Fitting a helical minibinder to a Devosia ATPase

The site on this ATPase from Devosia poses a problem of mixed chemistry. Aromatic and aliphatic side chains lie among acids and small polar groups, spread over helices, strands and loops. A binder has to cover the greasy parts while leaving the polar groups with either water or a new partner. Here the binder is a 63-residue minibinder. Every structure and binding outcome below comes from prediction, and none from measurement.

Target sequence: MNETSFTTAFTVDQSPEAAFAAITDPRAWWSGEFEGGTKKLGDVFSYRYQDFHYSKQVVTELVPNKRVAWQVVEGTLSFVEDKTEWVGTTIIFDIGLKDGKTEVVFTHEGIAPSVECYDTCSDAWTSLIQGSLKQLIQSGKTELIELAAPAV

Starting binder: ETLEEKLRRLMRERRRLLRERRRLEREGVSEKSKEYGKVQYKIWATEYKMHFTAQSIHLEANQ

The binder's second helix makes most of the starting contacts, running from target Phe79 at one end, past target Tyr49 and Ala124, to target Glu143 at the other. Its first helix reaches the target through binder Lys6 and Arg14. Every edit is to the binder, and each mutant is built on the best design so far and compared with it.

Tyr48→Arg with Gln55→Asn gives a mutant predicted to bind much more weakly than the start. Binder Tyr48 sits among target Tyr49, Phe52, His53 and Phe79, while binder Gln55 hydrogen-bonds to the target backbone at Glu143 and Ile145. The mutant cannot be placed reliably on the target. A charge in an aromatic pocket and an amide too short to reach the backbone are both plausible causes.

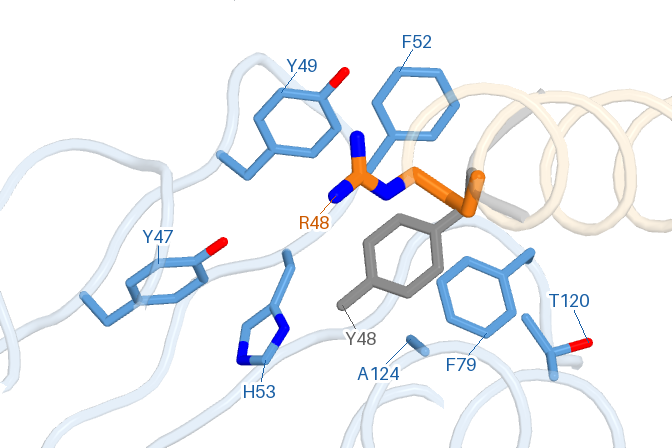
Tyr48→Arg laid onto the earlier design's pose near target Tyr49, Phe52, His53 and Phe79, with the old side chain gray, the new one orange and target residues blue. Dashes in these pictures mark polar contacts in a single prediction; only those that persist from model to model count as bonds in the text.

Lys49→Arg is strongly favored by the calculation and is carried forward. The lysine, midway along the second helix, rests against target Thr120 and Asp123. Arginine keeps those contacts and adds a salt bridge to Asp123, although binder Tyr41 loses its hydrogen bond to target Lys83. Since the charge is unchanged, the gain probably comes from geometry: the longer side chain ends in a flat guanidinium group well suited to pairing with a carboxylate.

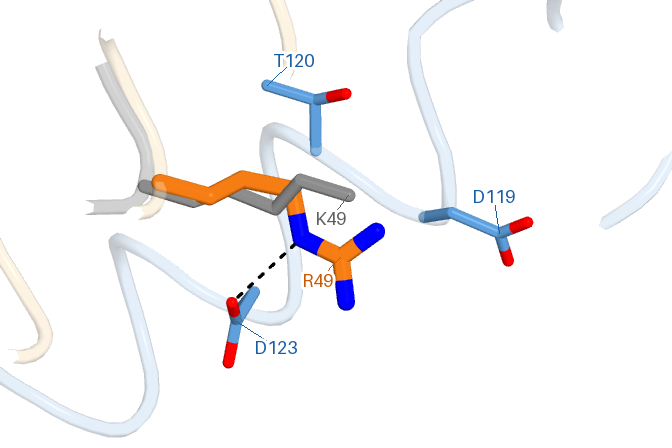
Lys49→Arg beside target Asp119, Thr120 and Asp123.

With Arg49→Gln, the binder is predicted to bind far more weakly. Glutamine still touches target Thr120 but gives up both the packing and the salt bridge at Asp123. The hydrogen bond from binder Tyr41 to target Lys83 returns without making up the loss, which supports the idea that the charge pair matters more. Arg49 stays.

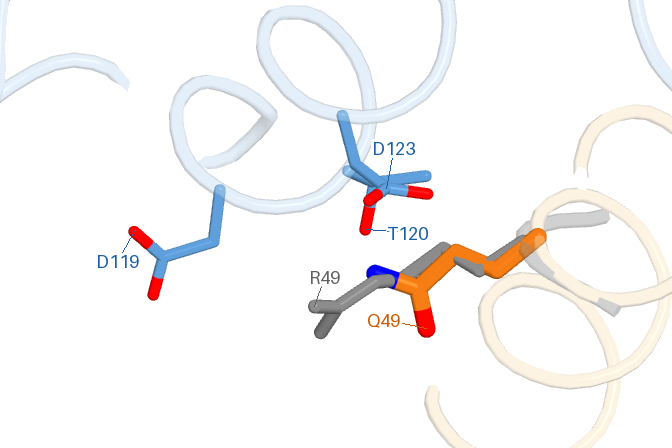
Arg49→Gln with target Asp119, Thr120 and Asp123.

Phe52→His is computed to be highly unfavorable. The binder's Phe52 lies against target Tyr49, Ala124 and Leu128, and its backbone hydrogen-bonds to target Ser127. No dependable arrangement of the complex emerges with histidine, so its contacts are unknown. A smaller, polar ring is likely a poor match for this largely nonpolar patch.

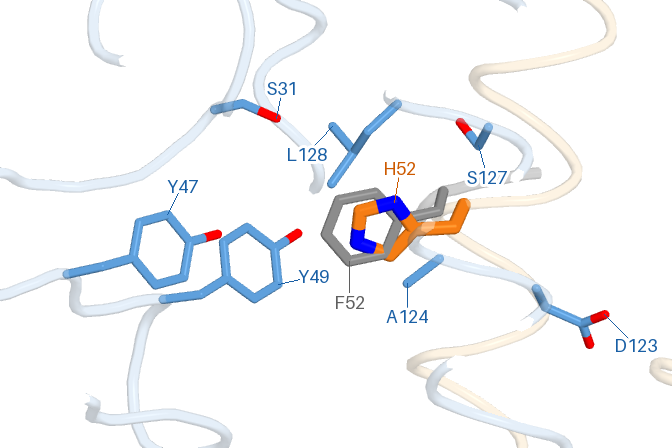
Phe52→His near target Tyr49, Ala124, Ser127 and Leu128.

The pair Glu47→Asp and Tyr48→Asn is heavily disfavored by the calculation. Before the edits, binder Glu47 leans on target Phe52 and Pro150, and binder Tyr48 fills the neighboring aromatic pocket. Afterward the binder's position is uncertain. Both side chains become shorter, so lost packing is a reasonable guess, though this mutant cannot divide the blame between them.

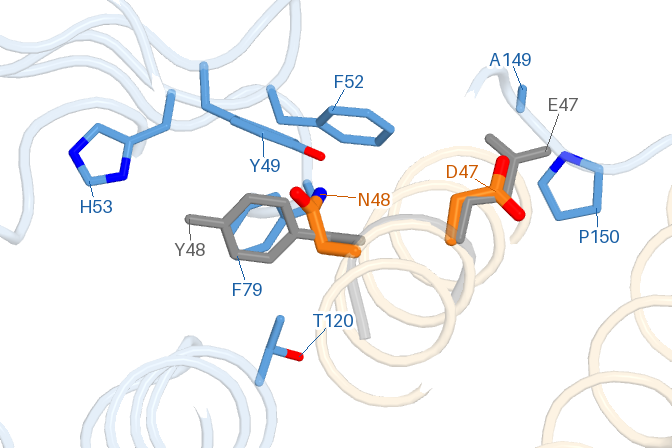
Glu47→Asp and Tyr48→Asn laid onto the earlier pose, with target Tyr49, Phe52, His53, Phe79 and Pro150.

Tyr48→Phe leaves predicted binding about the same. Removing the hydroxyl costs the hydrogen bond and packing with target His53, but the ring still meets target Tyr49, Phe52, Phe79, Thr120 and Ala124. This suggests that the ring does most of the work. A hydrogen bond can add little overall when its partners must give up water to form it. The best design so far keeps tyrosine.

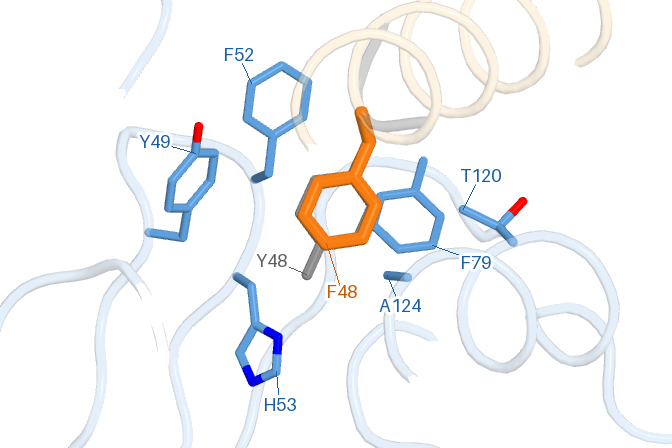
Tyr48→Phe among target Tyr49, Phe52, His53, Phe79, Thr120 and Ala124.

A mutant carrying Arg49→Met and His51→Tyr is predicted to bind much more weakly. Methionine cannot reproduce the salt bridge to target Asp123. Binder His51 hydrogen-bonds to target Tyr49 and the backbone of Leu147, in a space where tyrosine may be too long. Either edit could be responsible, and the modelled complex is too uncertain to show what the new side chains do.

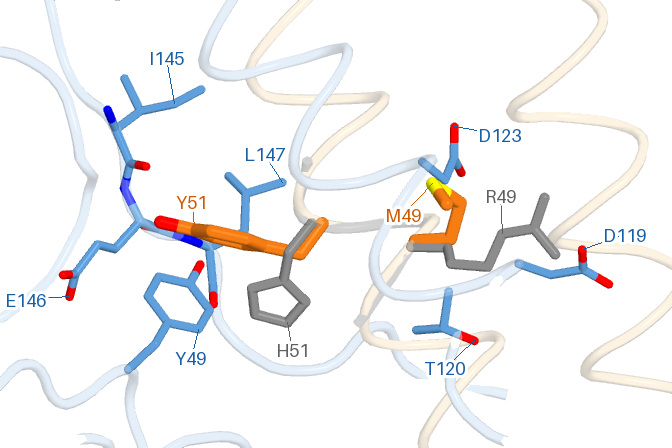
Arg49→Met and His51→Tyr laid onto the earlier pose, near target Tyr49, Thr120, Asp123 and Leu147.

For Phe52→Tyr, the computed effect is very unfavorable. The edit only adds a hydroxyl to the ring that sits against target Tyr49, Ala124 and Leu128, yet the binder no longer settles into a trustworthy position. The patch may lack room or a partner for that group. The same hydroxyl that makes little difference at binder position 48 thus appears costly at position 52.

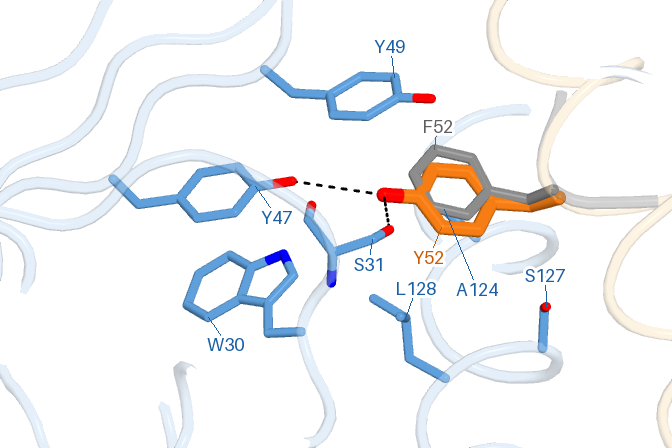
Phe52→Tyr with target Trp30, Tyr47, Tyr49, Ala124 and Leu128.

Glu47→Asp on its own is strongly disfavored by the calculation. Aspartate touches target Phe52 and Pro150 just as glutamate does. Elsewhere, binder Tyr41 trades packing against target Lys83 for a hydrogen bond, and binder His51 gains a hydrogen bond to target Ser31. These contacts do not explain so large a loss.

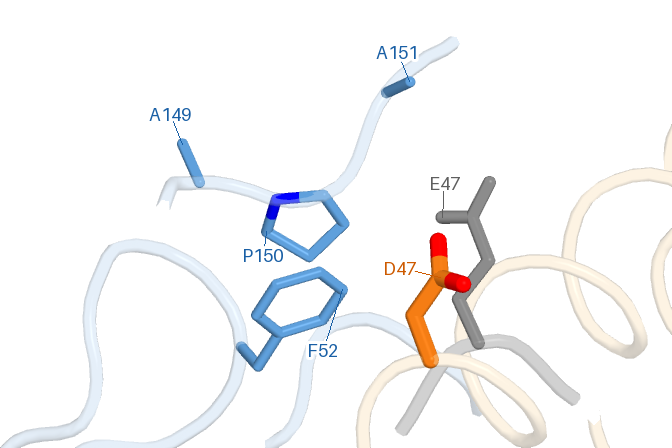
Glu47→Asp next to target Phe52, Ala149, Pro150 and Ala151.

The Leu59→Glu mutant is predicted to bind far more weakly. Leucine, near the end of the second helix, lies over Gly131 and Ser132 on a target helix, where small residues leave room for a nonpolar side chain. The glutamate version yields no reliable bound structure. Stripping water from a carboxylate is probably expensive here, and nearby target Glu143 may repel it.

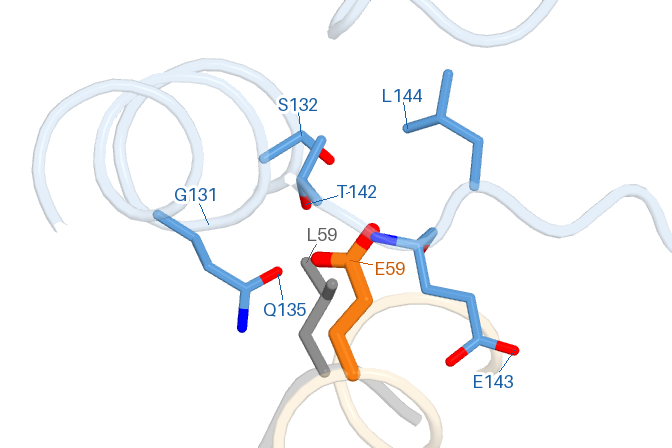
Leu59→Glu laid onto the earlier pose, facing target Gly131, Ser132, Gln135 and Glu143.

Together, Ala45→Ser and Leu59→Lys are computed to be highly unfavorable. Serine stays against target Phe79 and replaces alanine's packing on Thr120 with a hydrogen bond. Lysine keeps target Ser132, leaves Gly131 and hydrogen-bonds to the backbone of Ala28. Binder Tyr41 also gains hydrogen bonds, to target Glu81 and Lys83. The new polar contacts apparently fail to repay the lost nonpolar fit, though neither edit is tested alone.

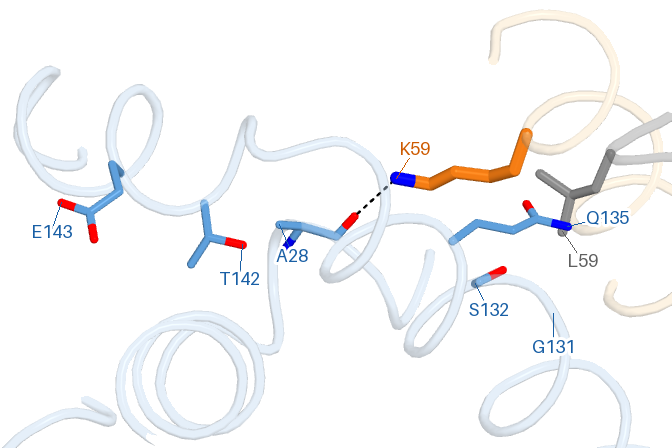
Leu59→Lys with target Ala28, Gly131, Ser132 and Gln135.

With Tyr41→Arg and Trp44→Tyr, the binder is predicted to bind more tightly, and both edits join the best design so far. Arg41 preserves the tyrosine's packing along target Phe79, Val80 and Glu81, lets go of Lys83 and forms a salt bridge with Glu116. Tyr44 keeps the tryptophan's contacts with target Ser78 and Phe79 and also meets target Phe52. The gain may come from the charge pair, the fit of the smaller ring, or both.

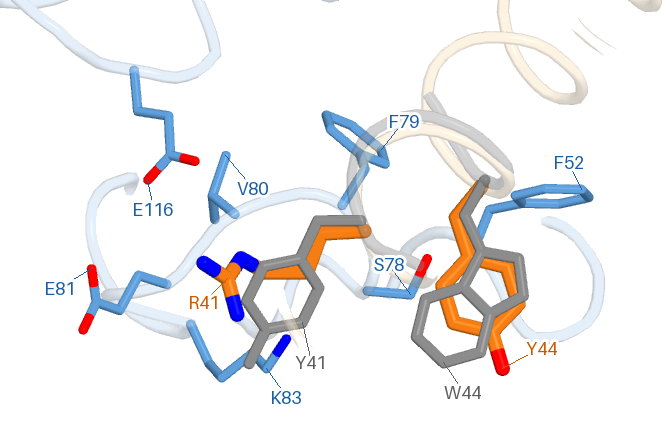
Tyr41→Arg and Trp44→Tyr beside target Phe52, Ser78, Phe79, Glu81 and Glu116.

Phe52→His, made in this updated design, is heavily disfavored by the calculation. This time the contacts can be read: histidine remains against target Ala124 and Leu128 and keeps the backbone hydrogen bond to Ser127, but loses target Tyr49. New contacts from binder Met50 to target Pro150 and from binder Asn62 to target Glu143 do not compensate. Burying a polar ring again seems the likely cost.

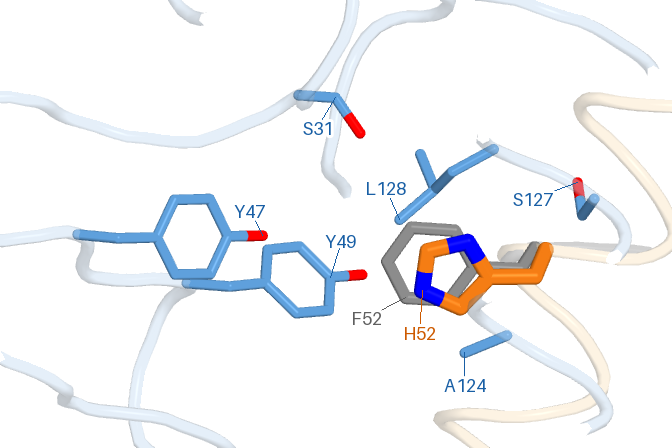
Phe52→His among target Tyr47, Tyr49, Ala124, Ser127 and Leu128.

Combining Tyr48→Asp with Phe52→Trp gives a mutant predicted to bind much more weakly. The original rings span the target's aromatic pocket and the patch at Ala124 and Leu128, whereas neither replacement holds a lasting contact. Binder Arg14 also comes away from target Pro150, and binder Glu47 from target Phe52. An acid in one pocket and excess bulk in the other could each unseat the helix.

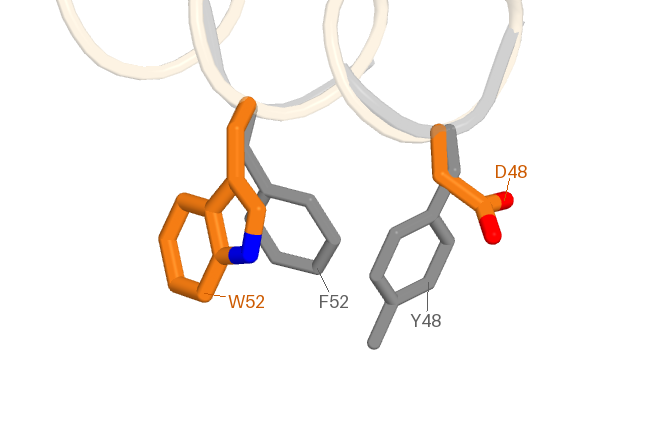
Tyr48→Asp and Phe52→Trp, with the old binder laid onto the new pose and no target residue close enough to draw.

Ser56→Thr with Leu59→Asn is computed to be unfavorable. Threonine retains serine's hydrogen bond to target Ser127. Asparagine exchanges leucine's packing on target Gly131 and Ser132 for a hydrogen bond to Ser132 and contact with Gln135. Farther along the helix, binder Glu47, His51 and Phe52 lose their packing against target Pro150, Leu147 and Tyr49, respectively. The helix may sit less snugly, through either edit or both.

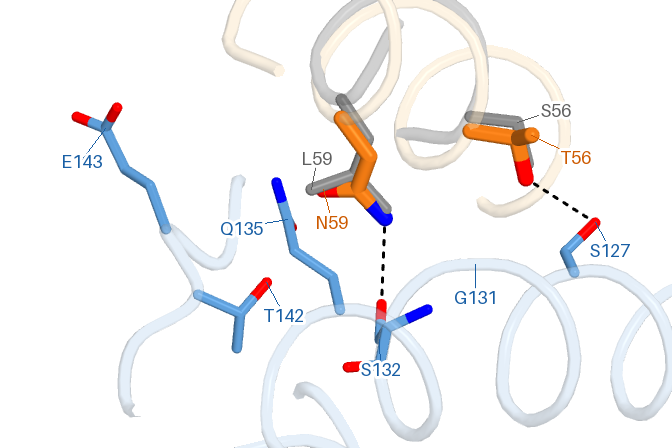
Ser56→Thr and Leu59→Asn near target Ser127, Gly131, Ser132 and Gln135.

Phe52→Leu is disfavored by the calculation. Leucine reaches target Ala124 but loses Tyr49, Leu128 and the backbone hydrogen bond to Ser127. Other binder residues shed contacts with target Phe52 and Pro150. The penalty is milder than with histidine or tyrosine, suggesting that nonpolar character meets part of this pocket's needs and the shape of the phenyl ring supplies the rest.

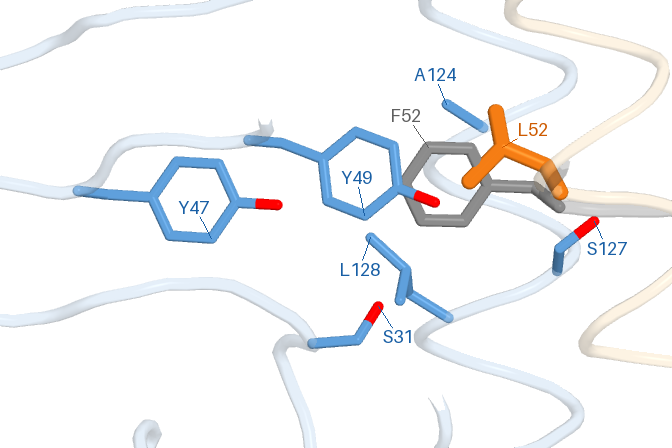
Phe52→Leu facing target Tyr49, Ala124, Ser127 and Leu128.

After Lys6→Asp, in the first helix, the binder is predicted to bind far more weakly. Lysine forms a salt bridge with target Asp123, the acid that binder Arg49 also engages, while aspartate finds no stable partner on the target. Binder Tyr48 loses target Ala124, and binder Phe52 loses target Tyr49. Reversing the charge probably turns attraction into repulsion and disturbs the central packing.

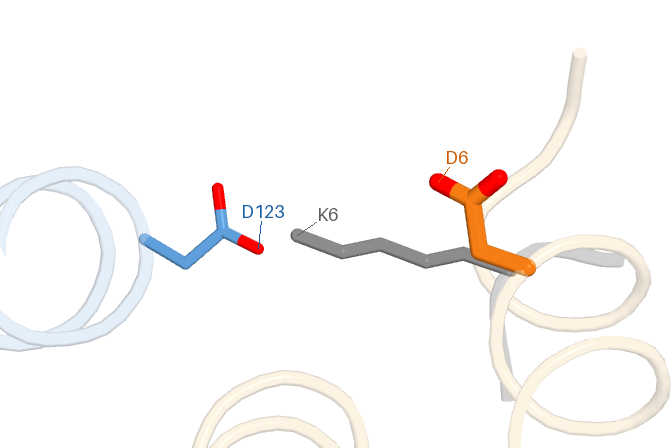
Lys6→Asp with target Asp123.

Ser56→His is computed to be favorable and is kept. Histidine maintains the hydrogen bond to target Ser127 and adds packing against Ser127 and Gly131. The backbone of binder Leu59 gains a hydrogen bond to target Gln135, while binder Arg14 loses touch with target Pro150. The ring seems to cover surface that serine leaves open while still doing serine's polar job.

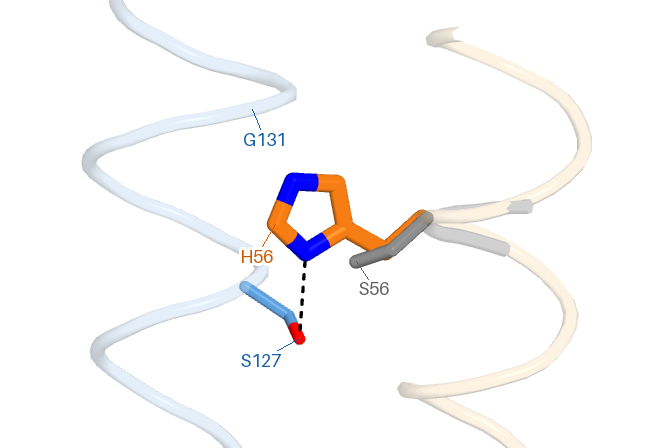
Ser56→His beside target Ser127 and Gly131.

The best design overall carries Tyr41→Arg, Trp44→Tyr, Lys49→Arg and Ser56→His. It is predicted to bind much more tightly than the start, and its interface is modelled with confidence.

Final binder: ETLEEKLRRLMRERRRLLRERRRLEREGVSEKSKEYGKVQRKIYATEYRMHFTAQHIHLEANQ

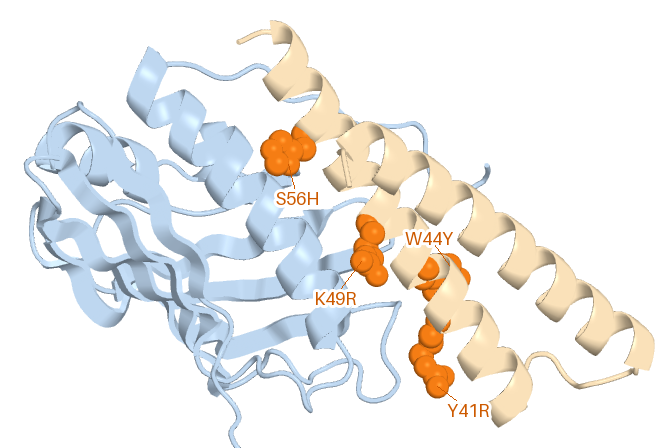
The whole final complex, with the target pale blue, the binder pale orange and the side chains that differ from the start as orange spheres.

The predictions favor a helix with aromatic side chains at the center of its binding face. Binder position 48 accepts tyrosine or phenylalanine in the pocket lined by target Tyr49, Phe52 and Phe79. Binder position 52 is stricter, preferring phenylalanine over leucine, and by a wide margin over histidine or tyrosine. Around this core, the predictions favor positive side chains that reach the target's acids: binder Lys6 and Arg49 at target Asp123, and binder Arg41 at target Glu116, the last supported only in combination with Tyr44. They also favor glutamate over aspartate at binder position 47, a histidine that both packs and hydrogen-bonds at 56, and leucine at 59.

The changes to avoid, on the same computed evidence, are removing the positive partners of target Asp123, putting charged or small polar residues in the aromatic core, and trading the nonpolar packing of binder Leu59 for a polar or charged group, even one that makes a new hydrogen bond.